Minibinder variants against a Bacillota pseudouridine synthase

The starting design is a helical minibinder of 77 residues that lies against a largely β-strand face of a pseudouridine synthase from unclassified Bacillota. All structures and binding effects described here come from computation rather than experiment.

Target sequence, possibly a single domain of the enzyme: MLNKPRGYVTTLSDEKGRKNVSELVQDCGGRVYPVGRLDLYSEGLLLMTNDGEFANRIMHPKKEIEKKYLVWVSGYREGCEETLRQPIEIDGRMTQPAKLRLLSRKDETALFEFVIHEGRNRQLRRLCEAAGLRVTRLRRIAEGPLTLGELPTGAWRPLNGQELEALERALEGR

Starting design: SMILDHYLAMSEKDRMEIIMYMAKEAIKYGLSASALRRLVKRVLKEEFPGKYDDEDLRYEVDVFYYRVMFWVEKLQQ

Structure prediction before any mutation:
């Protein structure tokens, strides 16, 4: 598990020479690659693995697992939550309605929790933009039974046996 | 989850009082991120006895921590 900082790409090769997440896990004692993605300026929970079967199960689960995000926005106004709950069209298909709760607000700045089961390209950013909001920070803090917790930005840790079992059960819909 | 259900029983007013208290303590003593997380965990354990080591409680500790940090940043502006 990596706590991805902003400004790192999730690909192992980048023709533009941008920093990539492999630079942050060089000390793990083996070759690992990202399973799933976070946008260049998004941060938080990213799984890394050297197991191709495990990677395939995460990317092609029998049951999609919940992903929980913290989203900092500017331009908040009363009633934007109703718009944020509406599906949007991405690549010719409508999204599922997002679950959200307003955690904190001061003036036009707000902190939301978002819960989604899909990970479409820039989905939360597009959703917020459609509601007239500007995303200032976006952090994935949970993926199924996994939580980011106290893991510092740019740091990594292995999953323990209980976390692995819980994740596999969630991916299989059990 | 069970923890989420019990958490929803707390009023938003009571949650905000705890959040503001912890934000002011963090500023006053210059608490590190880890020290603040420990403070959040202790406070939530006192409000939700017997639930602080549950996986769902770990998530709610994180959510509370970020709510506190939102106000730490705003109070310092």
């Amino acid at each position: 598990m990596l706590n991805k900082p902003r400004g790192y790409v999730t690909t192992l090769s980048d023709e533009k020479g941008r920093k990539n997440v492999s630079e942050l896990v060089q000390d793990c004692g083996g070759r690992v690659y990202p399973v799933g993605r976070l946008d260049l300026y998004s941060e938080g929970l990213l799984l890394m693995t050297n197991d191709g079967e495990f990677a395939n199960r995460i990317m092609h689960p029998k049951k999609e697992i919940e992903k929980k995000y913290l989203v900092w926005v500017s331009g908040y106004r009363e009633g934007c939550e109703e718009t944020l709950r509406q599906p949007i069209e991405i690549d010719g298909r409508m999204t599922q309605p997002a679950k959200l709760r307003l955690l904190s607000r001061k003036d036009e700045t707000a902190l939301f929790e978002f819960v989604i089961h899909e990970g479409r390209n820039r989905q939360l950013r597009r959703l917020c933009e459609a509601a007239g909001l500007r995303v200032t920070r976006l952090r994935r803090i949970a993926e199924g039974p996994l939580t980011l917790g106290e893991l510092p930005t740019g740091a990594w840790r292995p999953l323990n046996g209980q976390e692995l079992e819980a994740l596999e059960r969630a991916l299989e819909g059990r | 989850s069970m923890i989420l259900d019990h958490y929803l029983a707390m009023s938003e007013k009571d949650r905000m009082e705890i959040i503001m208290y912890m934000a002011k303590e963090a500023i006053k003593y210059g608490l590190s991120a880890s020290a603040l997380r420990r403070l959040v965990k202790r406070v939530l354990k006192e409000e939700f006895p017997g639930k602080y080591d549950d996986e769902d409680l770990r998530y709610e500790v994180d959510v509370f921590y970020y709510r506190v940090m939102f106000w730490v940043e705003k109070l310092q502006q």

Helix 4 of the binder supplies most of the interface. Its Tyr59, Tyr66 and Phe70 lie along the target's strands, Val63 and Arg67 meet target Leu103, and Trp71 and Lys74 reach target Lys106. From helix 3, Arg37 touches target Glu150. Each variant is compared with the working design, the best so far, which is initially this one.

1. In helix 4, Tyr59→Lys + Glu60→Asp is predicted to leave binding about as it is. Tyr59 had rested against target Lys68, Ile141, Ala142 and Thr147 and hydrogen-bonded to Glu113, while Glu60 formed a salt bridge with target Arg101. Neither replacement keeps a steady contact. The binder also adopts a different pose, so the tie says little about these residues in the original one. The pair is not kept.

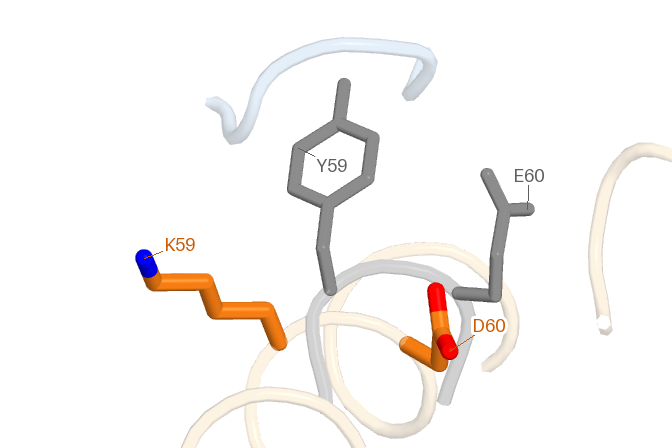
Tyr59→Lys + Glu60→Asp, with the old binder laid onto the new pose and no target residue near enough to draw; in the close-ups, old side chains are gray, new ones orange and target residues blue. Throughout, dashed lines are the polar contacts of just the one model drawn; some don't hold up in repeat predictions, and the text doesn't count them.

2. The computed outcome of Phe70→Met is a large loss of binding. The helix 4 ring had covered target Ser104, Arg105, Lys106, Ala110 and Leu111, and the variant finds no reliable pose. A flexible methionine probably fills this patch less well than a flat, rigid ring. Phe70 stays.

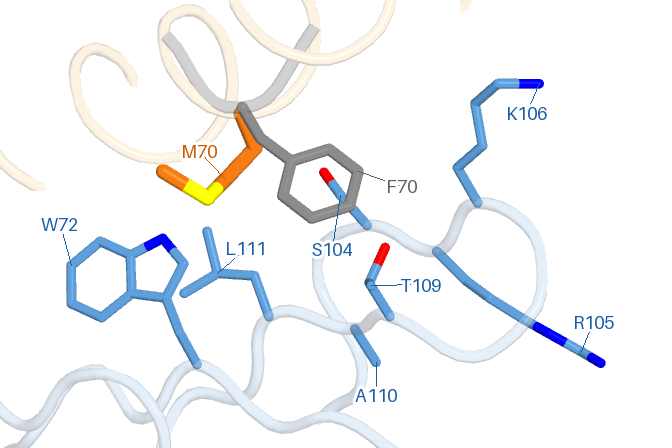
Phe70→Met laid onto the earlier pose, by target Trp72, Ser104, Lys106 and Leu111.

3. Binding-wise, the Tyr59→Arg + Tyr66→Ile variant is predicted to be badly impaired, and it is dropped. Tyr66, in helix 4, had lain against target Leu70, Trp72 and Arg139, hydrogen-bonding to the last. With both rings gone, the binder cannot be placed with confidence, and the blame cannot be divided between the mutations.

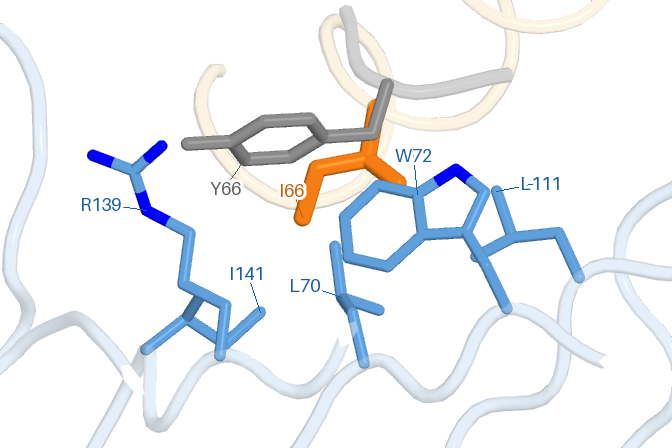
Tyr66→Ile laid onto the earlier pose, near target Leu70, Trp72 and Arg139.

4. Ile18→Met + Glu55→Ser renders the binder more potent in the model. Neither position, in helix 2 and a loop respectively, holds a steady target contact before or after. Elsewhere, binder Leu4 comes to rest on target Arg101, and binder Asp62 loses hold of target Gly149. The effect is presumably indirect, and neither mutation can be credited alone. This becomes the working design.

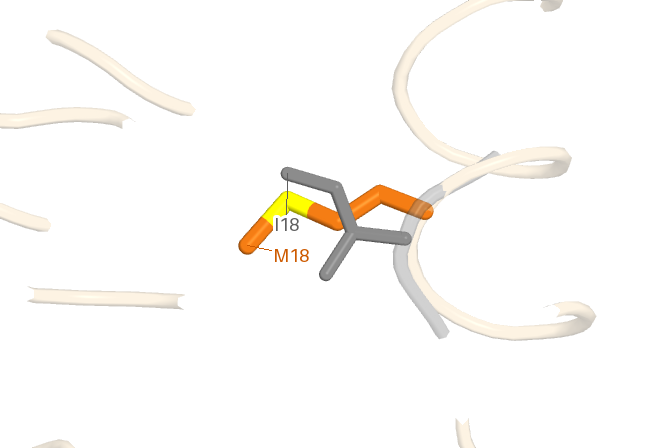
Ile18→Met, with no target residue near enough to draw.

5. After Arg37→Leu, the binder is expected to bind more loosely. Leucine still touches target Glu150 but offers no positive charge to that acidic residue, which may explain the loss. New salt bridges, from binder Lys41 to target Glu150 and binder Glu60 to target Arg101, do not compensate, and binder Leu4 leaves Arg101. Arg37 stays.

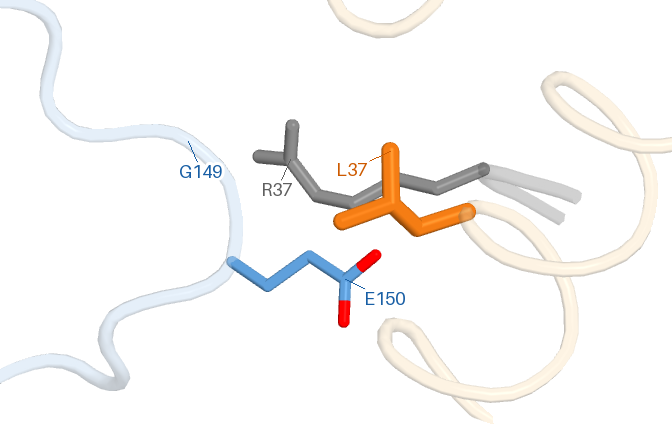
Arg37→Leu beside target Gly149 and Glu150.

6. Tyr66→Glu greatly weakens predicted binding and is discarded. No dependable pose remains. Glutamate could in principle pair with target Arg139, but it likely makes a poor substitute for a ring against the nonpolar target residues Leu70 and Trp72.

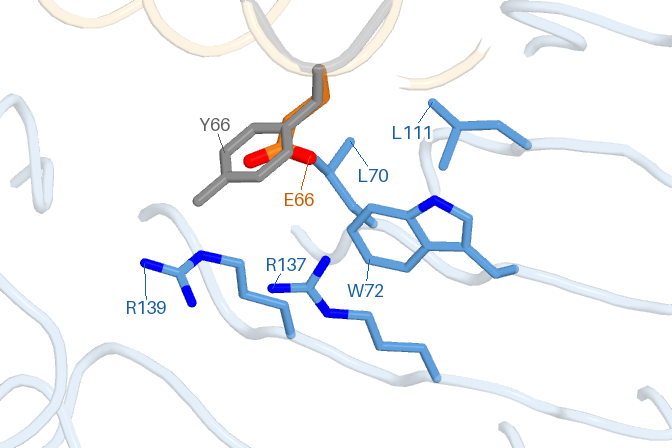
Tyr66→Glu laid onto the earlier pose, near target Leu70, Trp72 and Arg139.

7. In helix 4, Arg67→Ile is predicted to strengthen binding greatly. Isoleucine gives up arginine's hydrogen bond to the backbone of target Leu103 but still touches that residue. Binder Val63 loses contact with Leu103, while helix 1 engages further: Leu4 reaches target Leu103, Leu8 lies against target Arg101, and Asp5 forms a salt bridge with that arginine. A compact nonpolar side chain plausibly suits the leucine and leaves room for helix 1. The variant is the new working design.

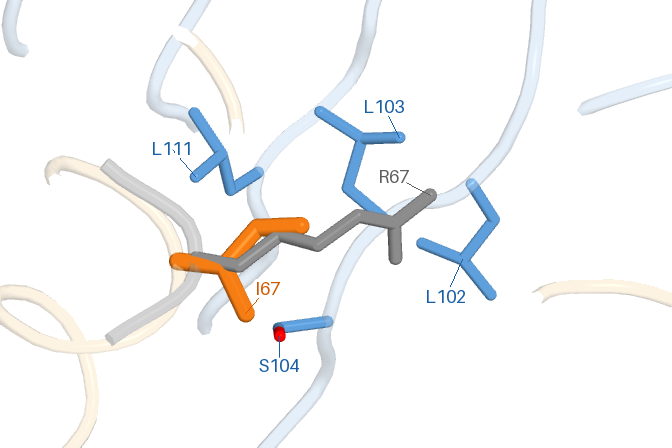
Arg67→Ile with target Leu102, Leu103, Ser104 and Leu111.

8. The modelled result of Leu4→Glu + Tyr66→Leu is a large loss of binding. Glu4 trades leucine's packing against target Arg101 and Leu103 for a salt bridge to Arg101, and sits near the like charge of target Glu113. Leu66 still meets target Leu70 and Trp72 but no longer Arg139. Either change could be costly, and neither is kept.

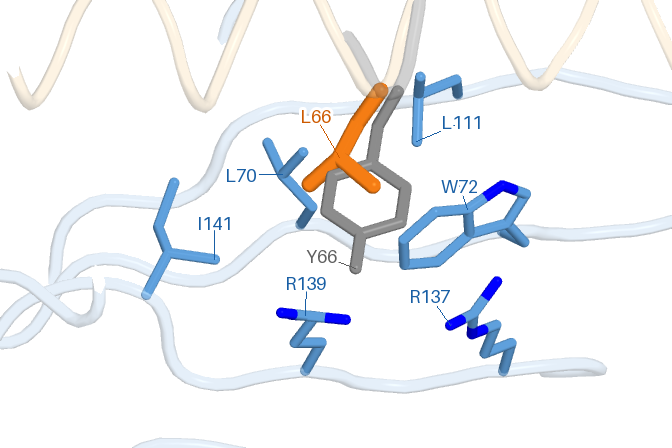
Tyr66→Leu among target Leu70, Trp72 and Arg139.

9. In predicted binding, the Tyr66→Pro variant is severely impaired and is set aside. It has no convincing pose. Proline removes the ring and hydroxyl that engaged target Leu70, Trp72 and Arg139, and may also distort helix 4.

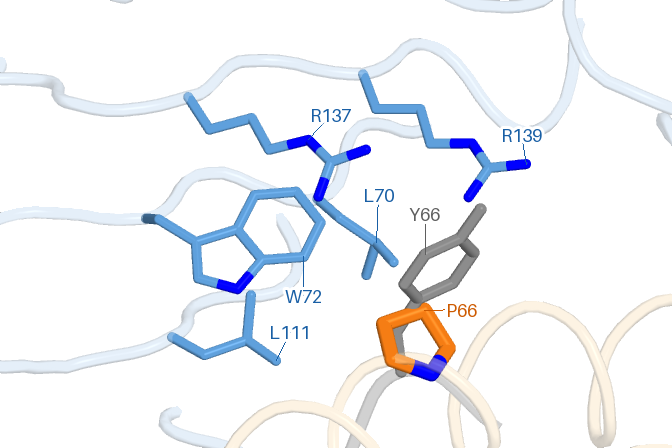
Tyr66→Pro near target Leu70, Trp72 and Arg139.

10. Leu8→Lys + Phe70→Met makes the binder less potent in the model. Lys8 exchanges leucine's contact with target Arg101 for a hydrogen bond to the backbone of target Leu102. Met70 keeps part of the ring's footprint but misses target Lys106 and Leu111. This agrees with variant 2, although Lys8 may contribute. The pair is dropped.

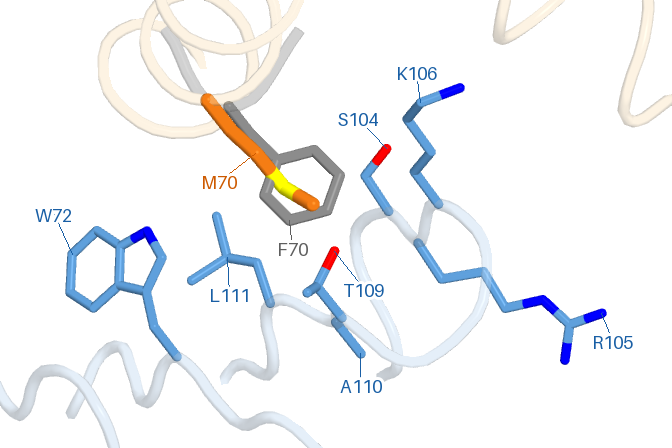
Phe70→Met against target Ser104, Arg105, Thr109 and Ala110, with Lys106 and Leu111 also drawn.

11. After Asp5→Glu + Ser34→Asn, the binder is expected to bind much as before. The salt bridge from position 5 to target Arg101 fades to a graze, and position 34, in helix 3, loses its faint contact with target Glu150. Binder Asp62 regains its hydrogen bond to the backbone of target Gly149, perhaps offsetting this. The working design stands.

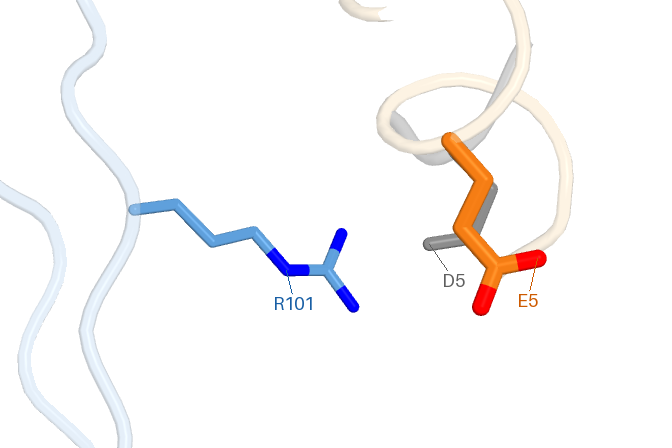
Asp5→Glu beside target Arg101.

12. Ile67→Tyr sharply weakens computed binding. The tyrosine itself engages more of the target, touching Leu103, Ser104 and Leu111 and hydrogen-bonding to Ser104 and the Leu103 backbone. However, binder Tyr66 comes away from target Leu70 and Trp72, and binder Leu4 from target Leu103. The bulky ring seems to gain its contacts at the expense of more valuable ones. Ile67 stays.

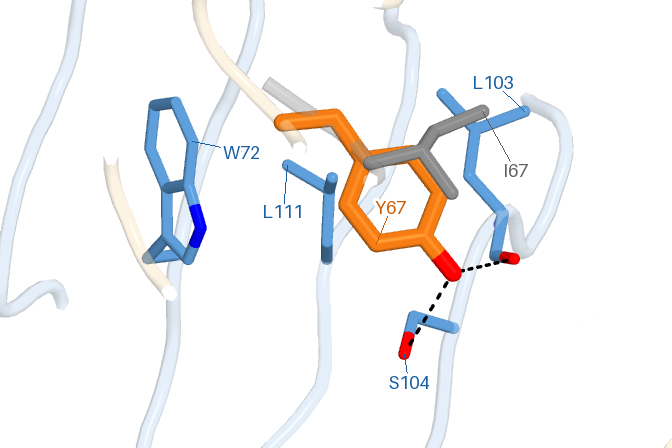
Ile67→Tyr with target Trp72, Leu103, Ser104 and Leu111.

13. Across helices 3 and 4, Arg37→Thr + Phe70→Met is predicted to weaken binding. Thr37 touches target Glu150 without a complementary charge, and Met70 again misses target Lys106 and Leu111. Changes at each position have already been unfavorable alone, so both may matter here. Neither is kept.

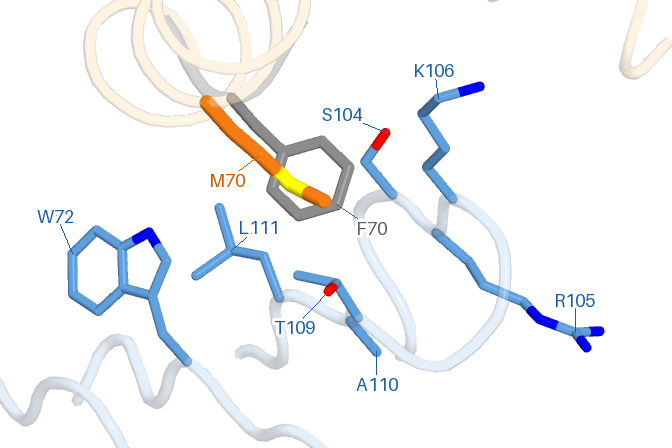
Phe70→Met beside target Ser104, Arg105, Lys106 and Leu111.

14. The predicted outcome of Tyr7→Phe + Tyr66→Lys is a large loss of binding, and the pair is discarded. The binder finds no reliable pose. Tyr7, in helix 1, had only brushed target Leu103, whereas Lys66 removes the ring and would bring a positive charge near target Arg139. Position 66 is the likelier cause, though this variant does not isolate it.

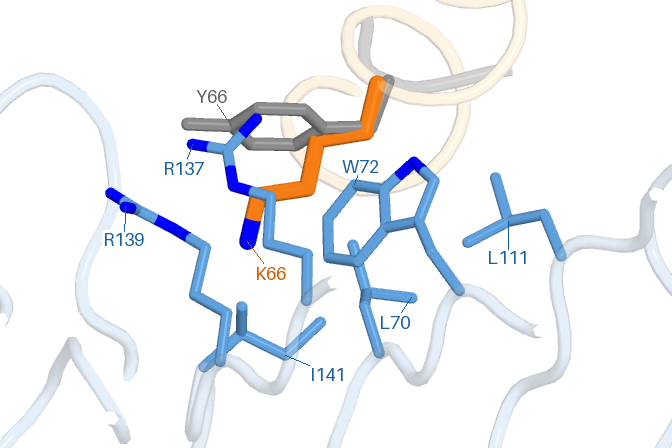
Tyr66→Lys laid onto the earlier pose, near target Leu70, Trp72, Arg137 and Arg139.

15. For predicted binding, the Lys74→Asp variant is essentially unchanged. Near the end of helix 4, aspartate keeps the contact with target Lys106 and adds a salt bridge to it, but loses the hydrogen bond to target Thr109. The exchange appears roughly even, and Lys74 stays.

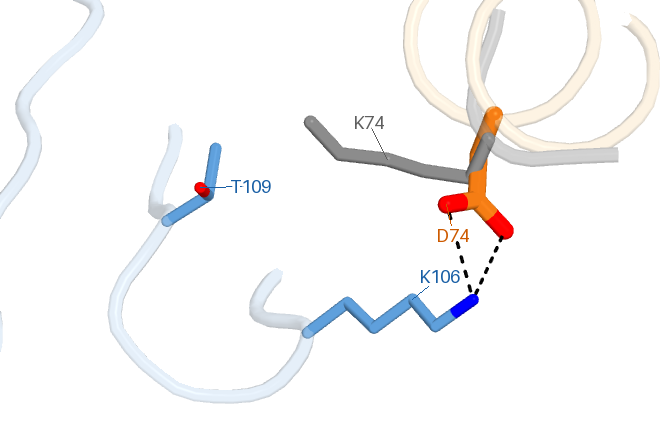
Lys74→Asp with target Lys106 and Thr109.

16. Leu4→Tyr renders the binder far less potent in the model. Tyrosine touches the same target residues, Arg101 and Leu103, while neighboring binder Asp5 loses its salt bridge to Arg101. The larger ring may unsettle helix 1, but the contacts do not fully explain so large a drop. Leu4 stays.

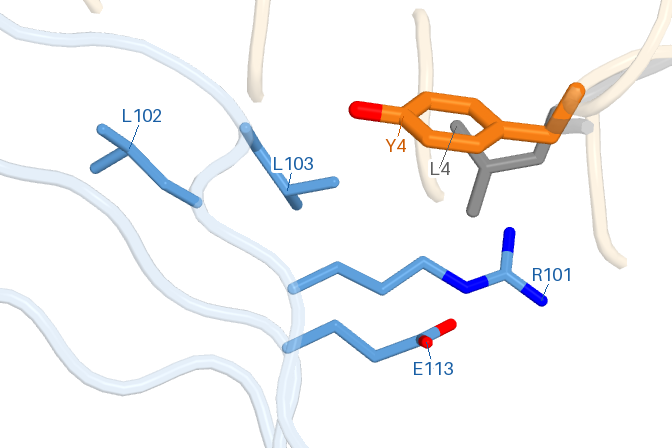
Leu4→Tyr with target Arg101, Leu102, Leu103 and Glu113.

17. After Arg58→Ile, the binder is expected to bind about as before. In helix 4, Arg58 had formed a salt bridge with target Glu163 while sitting close to the like charge of target Arg157. Isoleucine sheds both interactions and merely grazes target Thr147 and Gly149, so the lost attraction and repulsion may cancel. It is not carried forward.

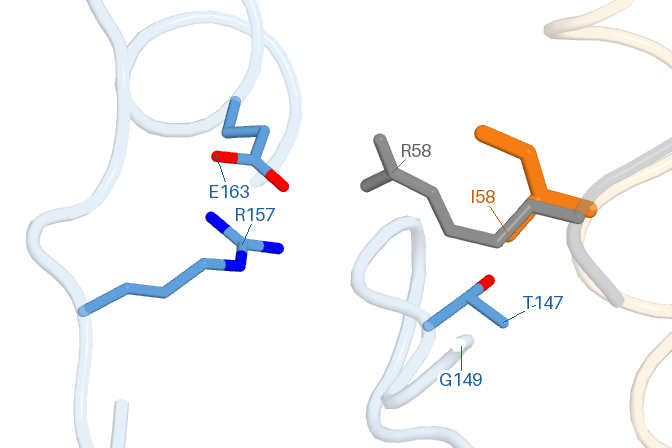
Arg58→Ile among target Thr147, Gly149, Arg157 and Glu163.

18. Tyr7→Ile + Asp62→Tyr greatly weakens predicted binding. Ile7 loses the light touch on target Leu103. In helix 4, Tyr62 presses against target Gly149, which aspartate only skimmed, while binder Tyr59 loses target Ala142 and Thr147, and binder Phe70 loses target Lys106. The new ring may lever the helix out of place, but the mutations are not separated. Both are dropped.

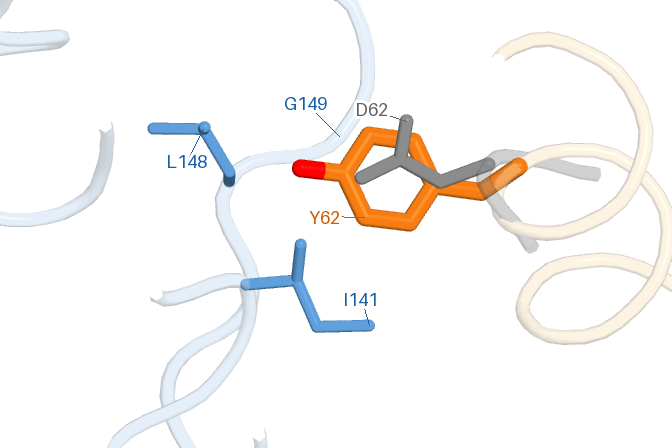
Asp62→Tyr with target Ile141, Leu148 and Gly149.

The best design overall is variant 7, carrying Ile18→Met + Glu55→Ser + Arg67→Ile. It has a confidently modelled interface and is predicted to bind far better than the starting design.

Final design: SMILDHYLAMSEKDRMEMIMYMAKEAIKYGLSASALRRLVKRVLKEEFPGKYDDSDLRYEVDVFYYIVMFWVEKLQQ

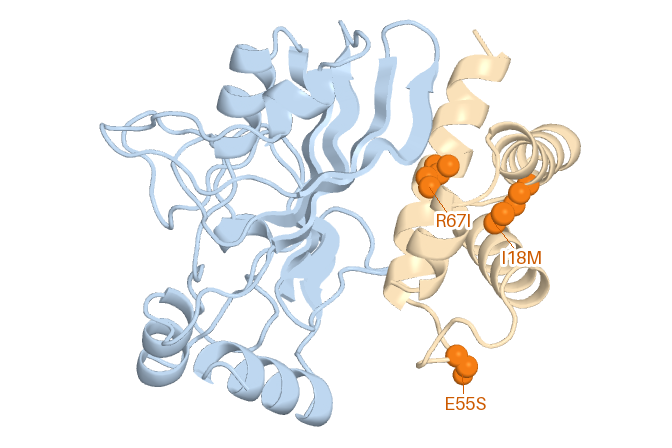
The whole final complex, with the target pale blue, the binder pale orange and side chains that differ from the start as orange spheres.

The predictions favor a binder with two aromatic anchors on helix 4: Tyr66 against target Leu70, Trp72 and Arg139, and Phe70 across target Ser104 to Lys106 and Thr109 to Leu111. Every variant replacing either fares worse. Around target Leu103 and Arg101, they favor moderately sized nonpolar side chains, with Ile67 supported by Leu4 and Leu8 from helix 1. Arginine at binder position 37 is preferred beside target Glu150, probably for its charge.

Binder Tyr59 makes broad contact, but its importance is unresolved, and the benefit of Met18 with Ser55 appears indirect. Binder positions 58 and 74 tolerate the changes tried, as do 5 and 34 together. The predictions argue against tyrosine at binder positions 4 and 67, and less certainly at 62, and against adding a hydrogen bond or salt bridge at the cost of the anchors' packing.